# A nanobody against a bAvd-like protein, mutation by mutation

## The starting design

The target was a bAvd-like domain-containing protein from Desulfobacterales, possibly a single domain of it, and the binder was a nanobody. All structures and outcomes came from comparing computed models, not from measurement.

Target sequence: MTLQTGDIHALTRVYDLLLWIIPVLEKYPKTQKFLLADRIETGLLDIQDLLLQAVYTKQKLQALHQSNMRLEQIRFLIRLSKDLRFLGLKQYEHASGRVDEIGREIGGWIRHCRGRETQ

Starting nanobody: DVQLVESGGGLVQPGGSLRLSCAASGRTFSNDPTGWFRQAPGKEREFVVAILRTGTTIDAVSLEGRFTISRDNAKNTVYLQINSLRPEDTAVYYCASARIIPVDLPLTPEGFDYWGQGTLVTVSS

Folding the sequences together gives this model.
Amino acid sequence: MTLQTGDIHALTRVYDLLLWIIPVLEKYPKTQKFLLADRIETGLLDIQDLLLQAVYTKQKLQALHQSNMRLEQIRFLIRLSKDLRFLGLKQYEHASGRVDEIGREIGGWIRHCRGRETQ
Amino acid sequence: DVQLVESGGGLVQPGGSLRLSCAASGRTFSNDPTGWFRQAPGKEREFVVAILRTGTTIDAVSLEGRFTISRDNAKNTVYLQINSLRPEDTAVYYCASARIIPVDLPLTPEGFDYWGQGTLVTVSS
Repeated sequence: MTLQTGDIHALTRVYDLLLWIIPVLEKYPKTQKFLLADRIETGLLDIQDLLLQAVYTKQKLQALHQSNMRLEQIRFLIRLSKDLRFLGLKQYEHASGRVDEIGREIGGWIRHCRGRETQ
Repeated sequence: DVQLVESGGGLVQPGGSLRLSCAASGRTFSNDPTGWFRQAPGKEREFVVAILRTGTTIDAVSLEGRFTISRDNAKNTVYLQINSLRPEDTAVYYCASARIIPVDLPLTPEGFDYWGQGTLVTVSS
């Protein structure tokens, strides 16, 4: 079984970000792990789930729009992490760039689904 | 550090029903994707059904909806309800879980990190 096109690109970007960011989040101060690090990790895991729903179910647009909403929350939390100095500037720029890539892939997937819907 | 134990297998007549349990221990398991796989004699392990982090379920189309997965987070247990059992459903059934699902092999045996030892379901007349 092979995933193709925008669905595999978005899933790949989320997976790669999870692999990179989880060890980084583990270094947050213990008092902030439940308030900030856990929310970032959980939000990305929720996006993974929503993208899998978009692959395997007929509710593609709903799942993709929910993924966008969660991604915006994660973008805010990553910026907050930088402002609180839990992320260095280079880490922030890397994470922010990865989030932007995920957003572009989800957006392309949404446009593909809407193109089929409108014909 | 995660252990999965299946139970509920046994001998059942065609047309019957069976409920398998997958009890998890070693850490909290609410929300991790959990799936059921099966392996018939001489065949490769195949995907049956999964429940995702948000509760969405995905089943193998070839199984015609006869297999239903559910999760009880209070008991750290995932269930597989098998209805209208057929002789071709005879197999060892495994539960598996993962926190992160690899993108190149989603919902395949290689995509799951933790596995139970399996429970045998035999369907005979």

Residues are numbered sequentially along each chain, without an antibody numbering scheme.

The nanobody met a largely helical surface through its CDR2 and CDR3 loops. In CDR2, Leu52, Arg53 and Thr54 gathered around target Asp49. Arg53 also formed a salt bridge with target Asp46, Thr54 and Thr56 hydrogen-bonded to target Gln53, and Ile58 rested against target Tyr56.

In CDR3, Arg99 paired with target Glu41, and the Ile101 backbone hydrogen-bonded to target Gln48. Ile100 and Val103 covered a hydrophobic patch around target Tyr15, while Leu107 joined Ile58 at target Tyr56. The starting nanobody served as the first working design, the one against which mutations were judged.

## p.Leu52Gly

Predicted binding deteriorated after p.Leu52Gly. Binder Leu52 had leaned on target Asp49, whereas the glycine could not be placed with confidence. Losing the side chain may have removed support and loosened CDR2. Leucine stayed.

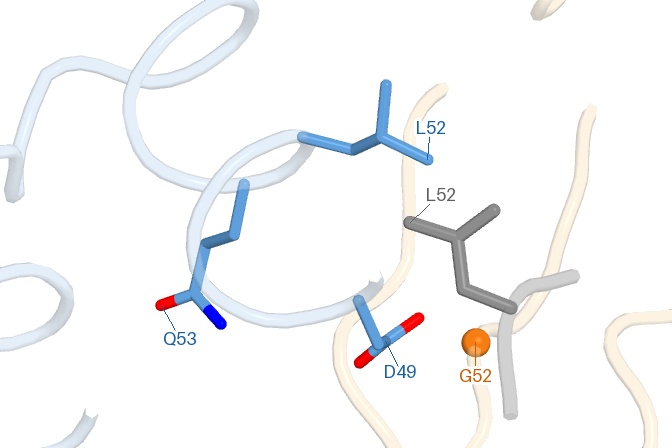
Binder p.Leu52Gly near target Asp49, Leu52 and Gln53, with the old side chain gray, the new residue orange and target residues blue. Only one of the repeated predictions is pictured each time, with dashes for its possible hydrogen bonds; only those that persist from model to model count as bonds in the text.

## p.Thr54Arg

With p.Thr54Arg, binding was likely to be better. Threonine had hydrogen-bonded to target Asp49 and Gln53. Arginine held Asp49 through its backbone, lay along target Leu50 and reached a hydrogen bond with target Gln66. Its length and polar tip apparently outweighed the like charge of nearby target Arg70. This became the working design.

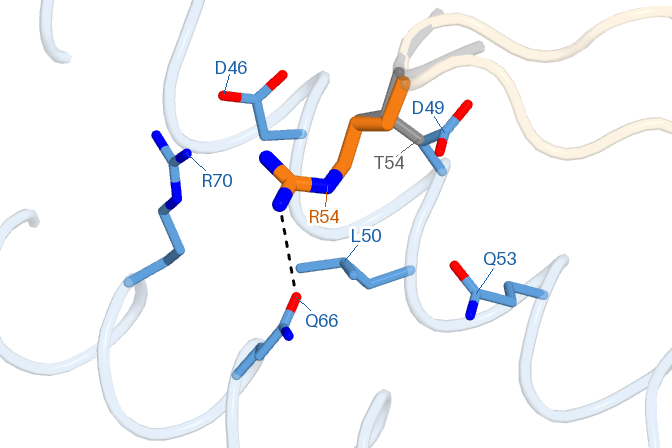
Binder p.Thr54Arg among target Asp46, Asp49, Leu50, Gln53, Gln66 and Arg70.

## p.Ile58Val

Relative to the working design, p.Ile58Val weakened the modelled association. Valine still touched target Tyr56, but binder Arg54 lost its bond to target Gln66. The shorter side chain may have let CDR2 settle differently. Isoleucine was kept.

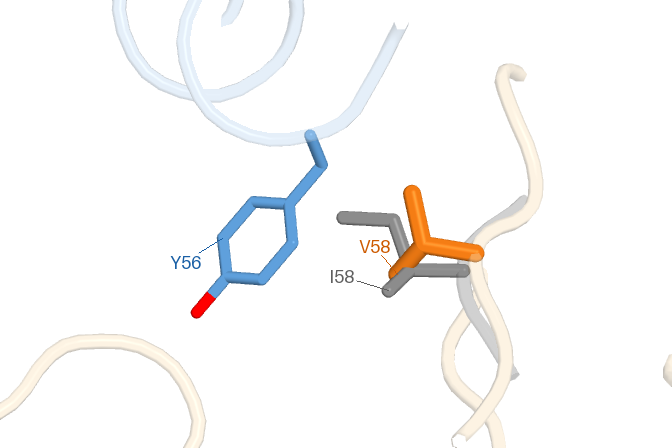
Binder p.Ile58Val beside target Tyr56.

## p.Leu107Tyr

Grafting p.Leu107Tyr onto the working design greatly loosened its predicted grip. Leucine had nestled against target Tyr56, but the model gave no reliable placement for tyrosine. A large, rigid ring may have been hard to accommodate, and the mutation was dropped.

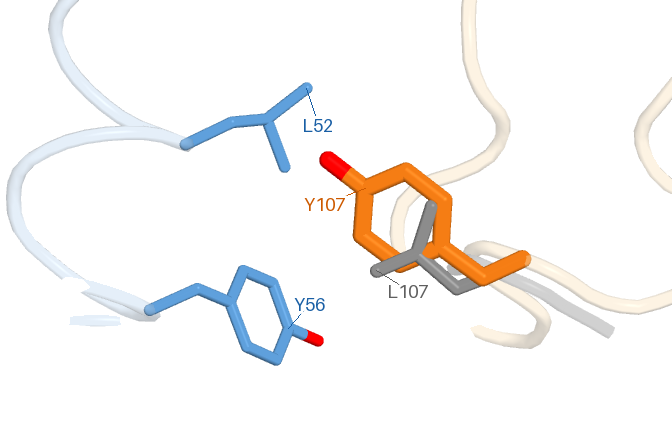
Binder p.Leu107Tyr near target Leu52 and Tyr56.

## p.Leu107Lys

In the p.Leu107Lys variant, computed recognition of the target was poorer. Lysine still met target Tyr56, now joined by binder Pro106. However, binder Arg99 lost target Leu45 and binder Val103 lost target Thr12, suggesting an unhelpful shift of CDR3. The working design stood.

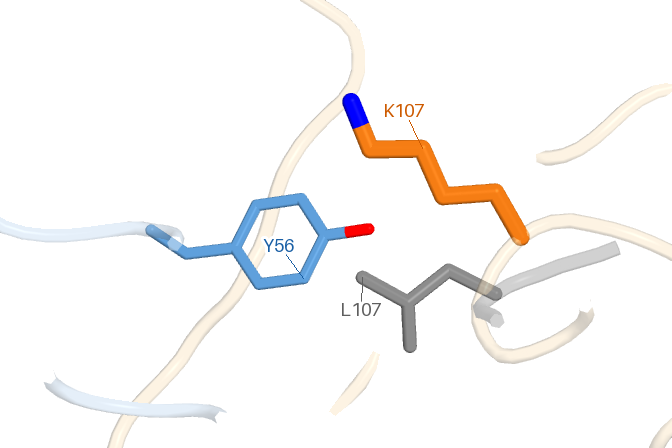
Binder p.Leu107Lys beside target Tyr56.

## p.Leu105Gly + p.Leu107Lys

With p.Leu105Gly + p.Leu107Lys, the binder was predicted to hold the target more firmly. Leu105 had made no stable contact, and Gly105 only grazed target Leu52 and Tyr56. Lys107 merely brushed that tyrosine, while binder Pro106 settled against it. Binder Thr56 lost its bond to target Gln53, and binder Pro102 eased away from target Tyr15.

Since lysine alone had fared worse, glycine made the difference in this pairing, perhaps by letting the loop bend more freely. Both mutations were carried forward.

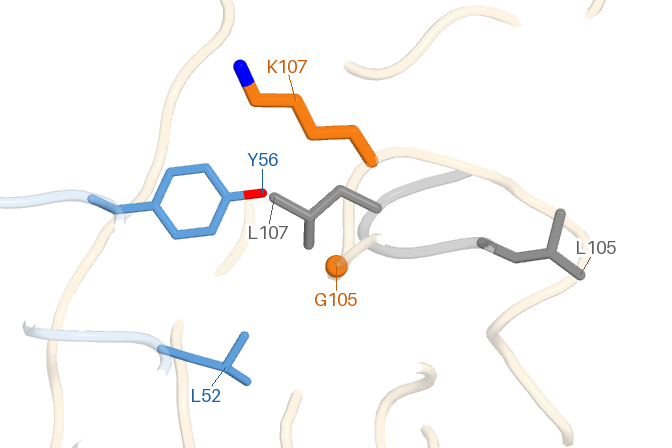
Binder p.Leu105Gly + p.Leu107Lys near target Leu52 and Tyr56, with the old binder laid onto the new pose.

## p.Pro106Ile

Predicted binding remained comparable after p.Pro106Ile. Isoleucine took over proline's contact with target Tyr56. Small gains, including binder Asp104 against target Leu3, seemed to offset binder Ile101 losing target Leu52 and binder Val103 losing target Tyr15. Proline stayed.

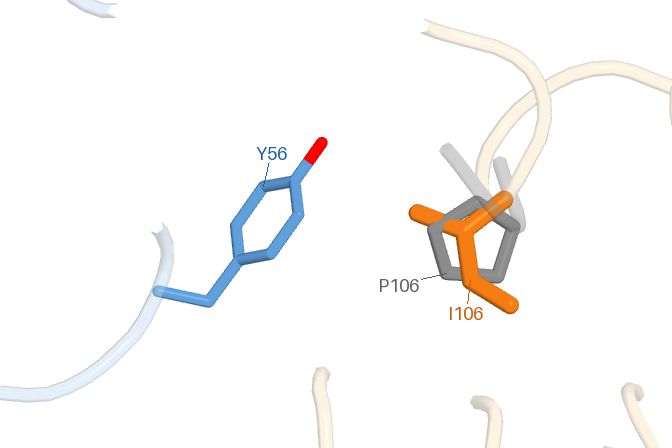
Binder p.Pro106Ile beside target Tyr56.

## p.Ile58Phe

If p.Ile58Phe was made, binding was likely to be much poorer. Phenylalanine lay against target Tyr56 just as isoleucine had, so the contacts did not explain the drop. The mutation was set aside.

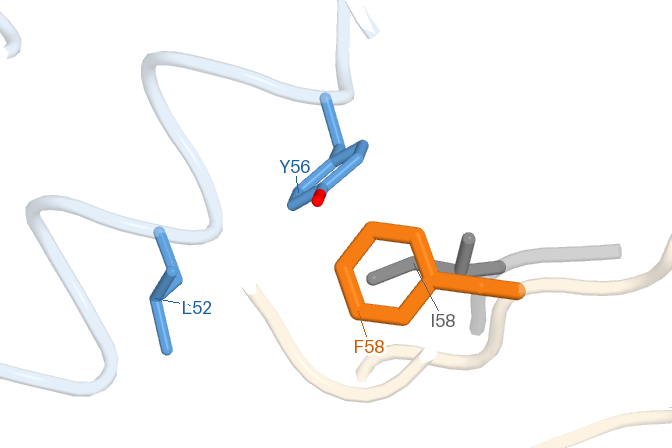
Binder p.Ile58Phe near target Leu52 and Tyr56.

## p.Phe29Arg + p.Ile58Phe

Relative to the working design, p.Phe29Arg + p.Ile58Phe sharply weakened the predicted association. In CDR1, Phe29 had made no lasting contact, while Arg29 formed salt bridges with target Asp38 and Glu41 and a hydrogen bond with target Thr42. Phe58 still met target Tyr56, but binder Arg53, Arg99 and Pro106 lost close contact with target Asp49, Leu45 and Tyr56, respectively. The new charge pairs did not rescue the Phe58 design, and neither mutation was kept.

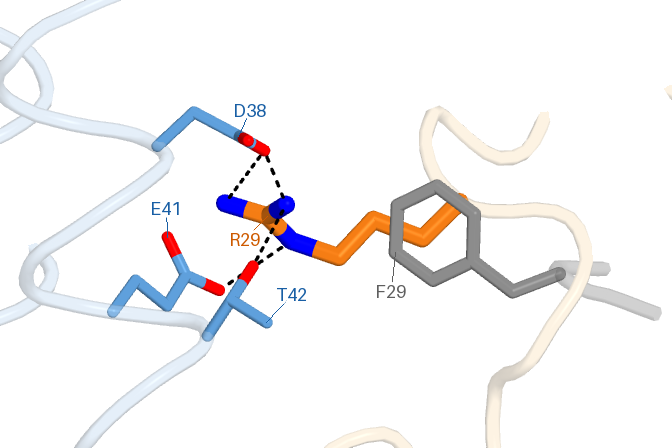
Binder p.Phe29Arg near target Asp38, Glu41 and Thr42.

## p.Pro102Arg

Adding p.Pro102Arg improved the working design's modelled grip. Proline had only skimmed target Tyr15, whereas arginine lay against it. A long, positively charged side chain suits an aromatic ring, which plausibly explained the gain. Binder Lys107 also closed on target Tyr56, although binder Val103 lost target Leu11. Arg102 entered the working design.

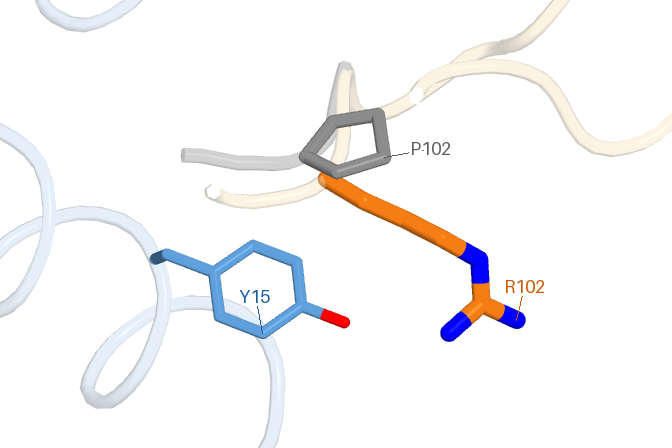
Binder p.Pro102Arg beside target Tyr15.

## p.Ile100Thr

In the p.Ile100Thr variant, predicted recognition was poorer. Threonine kept isoleucine's contacts with target Tyr15 and Leu18 and even added target Leu45. Its hydroxyl was probably a poor match for this greasy patch, a reminder that more contacts need not mean a better fit. Isoleucine remained.

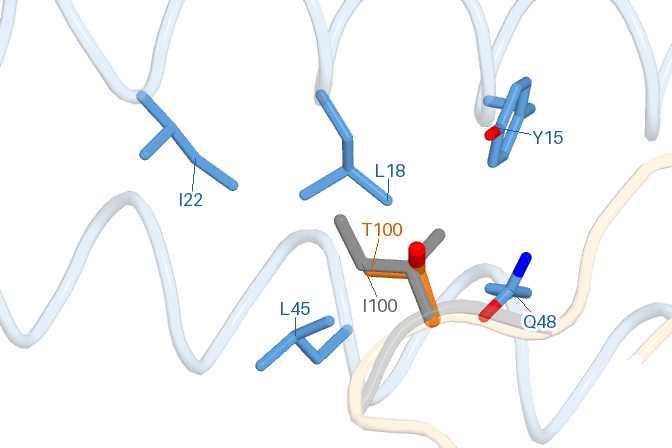
Binder p.Ile100Thr among target Tyr15, Leu18, Ile22, Leu45 and Gln48.

## p.Arg53Gln + p.Thr56Asn

With p.Arg53Gln + p.Thr56Asn, the modelled binder held the target much less firmly. At binder position 53, glutamine kept the backbone bond to target Asp49 but gave up arginine's contact with target Leu45 and salt bridge with target Asp46. Binder Asn56 hydrogen-bonded to target Gln53, which threonine had only brushed. Binder Arg54 switched from target Gln66 to Asp46.

Removing a positive charge beside acidic residues was a plausible cost, but neither mutation was tested alone. Both were discarded.

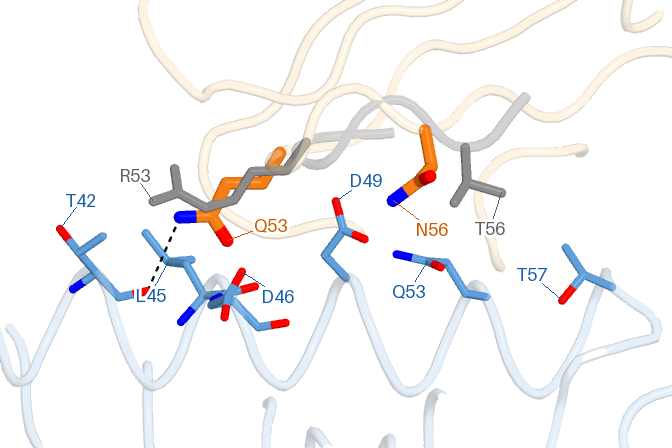
Binder p.Arg53Gln + p.Thr56Asn near target Thr42, Leu45, Asp46, Asp49, Gln53 and Thr57.

## p.Pro106Arg

Computed binding deteriorated after p.Pro106Arg. Proline had sat against target Leu52 and Tyr56, while arginine left both and only grazed target Leu3. Binder Arg54 again traded target Gln66 for Asp46, and binder Val103 lost target Tyr15. Given that isoleucine was tolerated, this spot seemed to prefer a nonpolar residue. Proline was retained.

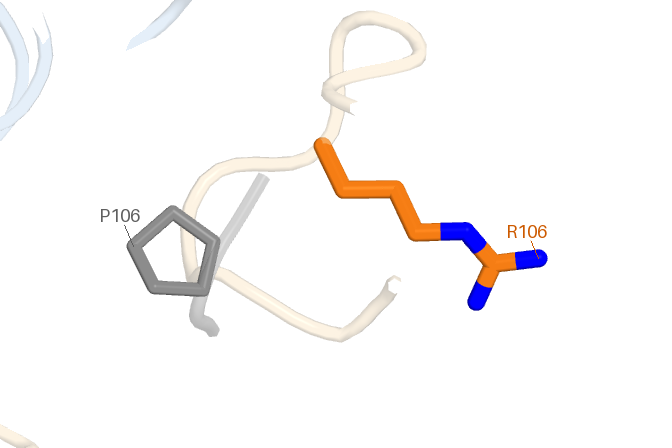
Binder p.Pro106Arg, with the old binder laid onto the new pose and no target residue close enough to draw.

## p.Phe29Arg + p.Thr56Val

With p.Phe29Arg + p.Thr56Val, binding was expected to be comparable. Arg29 again engaged target Asp38, Glu41 and Thr42, and Val56 sat more closely against target Gln53 than threonine had. Binder Arg53, however, lost its salt bridge with target Asp46. Gains and losses may have cancelled, and the pair was not adopted.

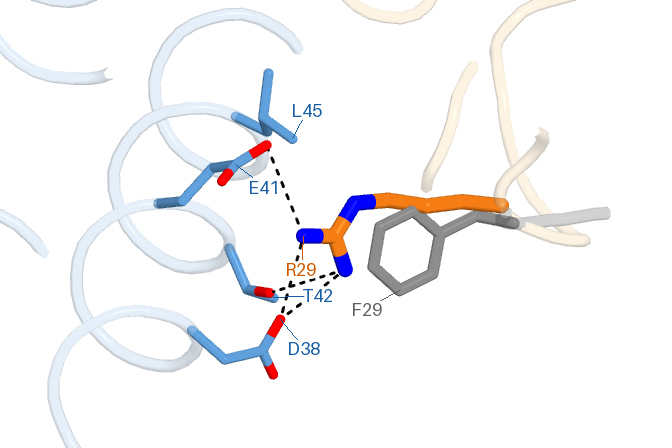
Binder p.Phe29Arg near target Asp38, Glu41, Thr42 and Leu45.

## p.Ile58Phe

Relative to the working design, now carrying Arg102, p.Ile58Phe did not appreciably alter the predicted association. The ring kept isoleucine's contact with target Tyr56, and binder Leu52 regained target Asp49. The earlier penalty thus appeared to depend on the surrounding sequence, though the contacts did not show why. Isoleucine stayed.

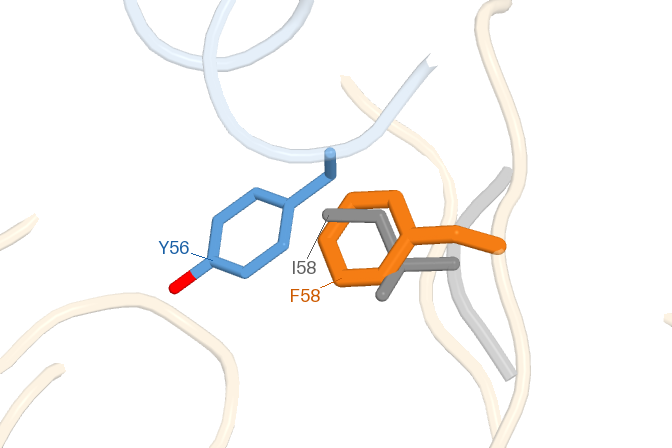
Binder p.Ile58Phe beside target Tyr56.

## p.Arg54Phe

Grafting p.Arg54Phe onto the working design loosened its computed grip. Phenylalanine kept the backbone bond to target Asp49, lay against target Asp46 and Leu50, and put no charge near target Arg70. But it could not hydrogen-bond to target Gln66, suggesting that arginine supplied more than bulk. Arginine was kept.

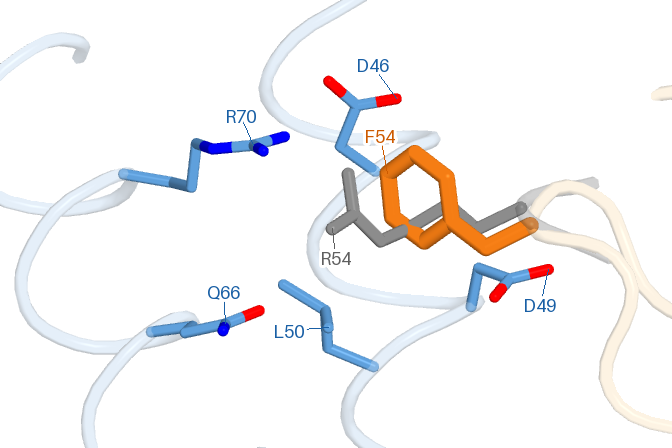
Binder p.Arg54Phe among target Asp46, Asp49, Leu50, Gln66 and Arg70.

## p.Arg102Lys

In the p.Arg102Lys variant, predicted recognition was intact. Lysine lay against target Tyr15 as arginine had, consistent with either long, positive side chain suiting the ring. The working design was unchanged.

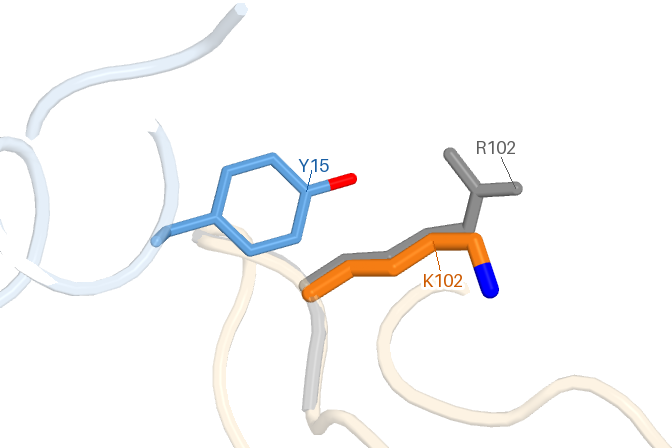
Binder p.Arg102Lys beside target Tyr15.

## The overall best design

The best design carried p.Thr54Arg + p.Pro102Arg + p.Leu105Gly + p.Leu107Lys. It was predicted to bind far better than the starting nanobody, with a confidently modelled interface.

Final nanobody: DVQLVESGGGLVQPGGSLRLSCAASGRTFSNDPTGWFRQAPGKEREFVVAILRRGTTIDAVSLEGRFTISRDNAKNTVYLQINSLRPEDTAVYYCASARIIRVDGPKTPEGFDYWGQGTLVTVSS

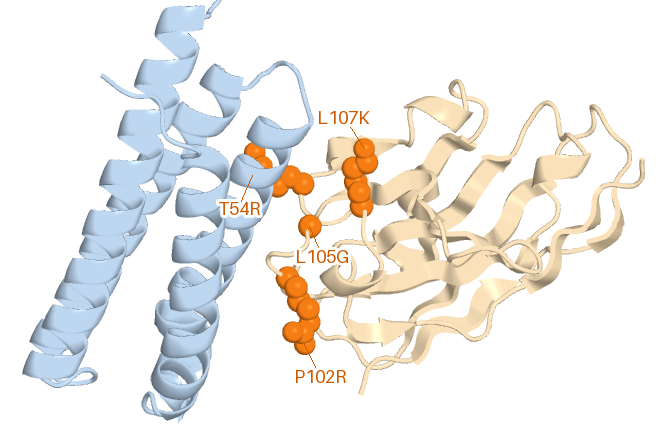
The final complex, with the target pale blue, the binder pale orange and side chains that differ from the start as orange spheres.

## What this target wants from a binder

Along the target's acidic stretch, the predictions favored long, positive side chains: binder Arg99 at Glu41, Arg53 at Asp46, and Arg54 anchored to Asp49 while reaching Gln66. Every design that lost the Gln66 bond fared worse. Backbone hydrogen bonds to target Gln48 and Asp49 also ran through the final interface.

Around target Tyr15 and Leu18, the models favored hydrophobic Ile100, with Val103 alongside and arginine or lysine at binder position 102. Around target Leu52 and Tyr56, they favored binder Ile58, proline or isoleucine at 106, and Gly105 together with Lys107.

The predictions argued against glycine at binder position 52, phenylalanine at 54, valine at 58, threonine at 100, arginine at 106, and tyrosine at 107, as well as Lys107 without Gly105 and the pairing of Gln53 with Asn56. Phenylalanine at 58 was neutral at best, and neither design with extra salt bridges from CDR1 brought a predicted gain.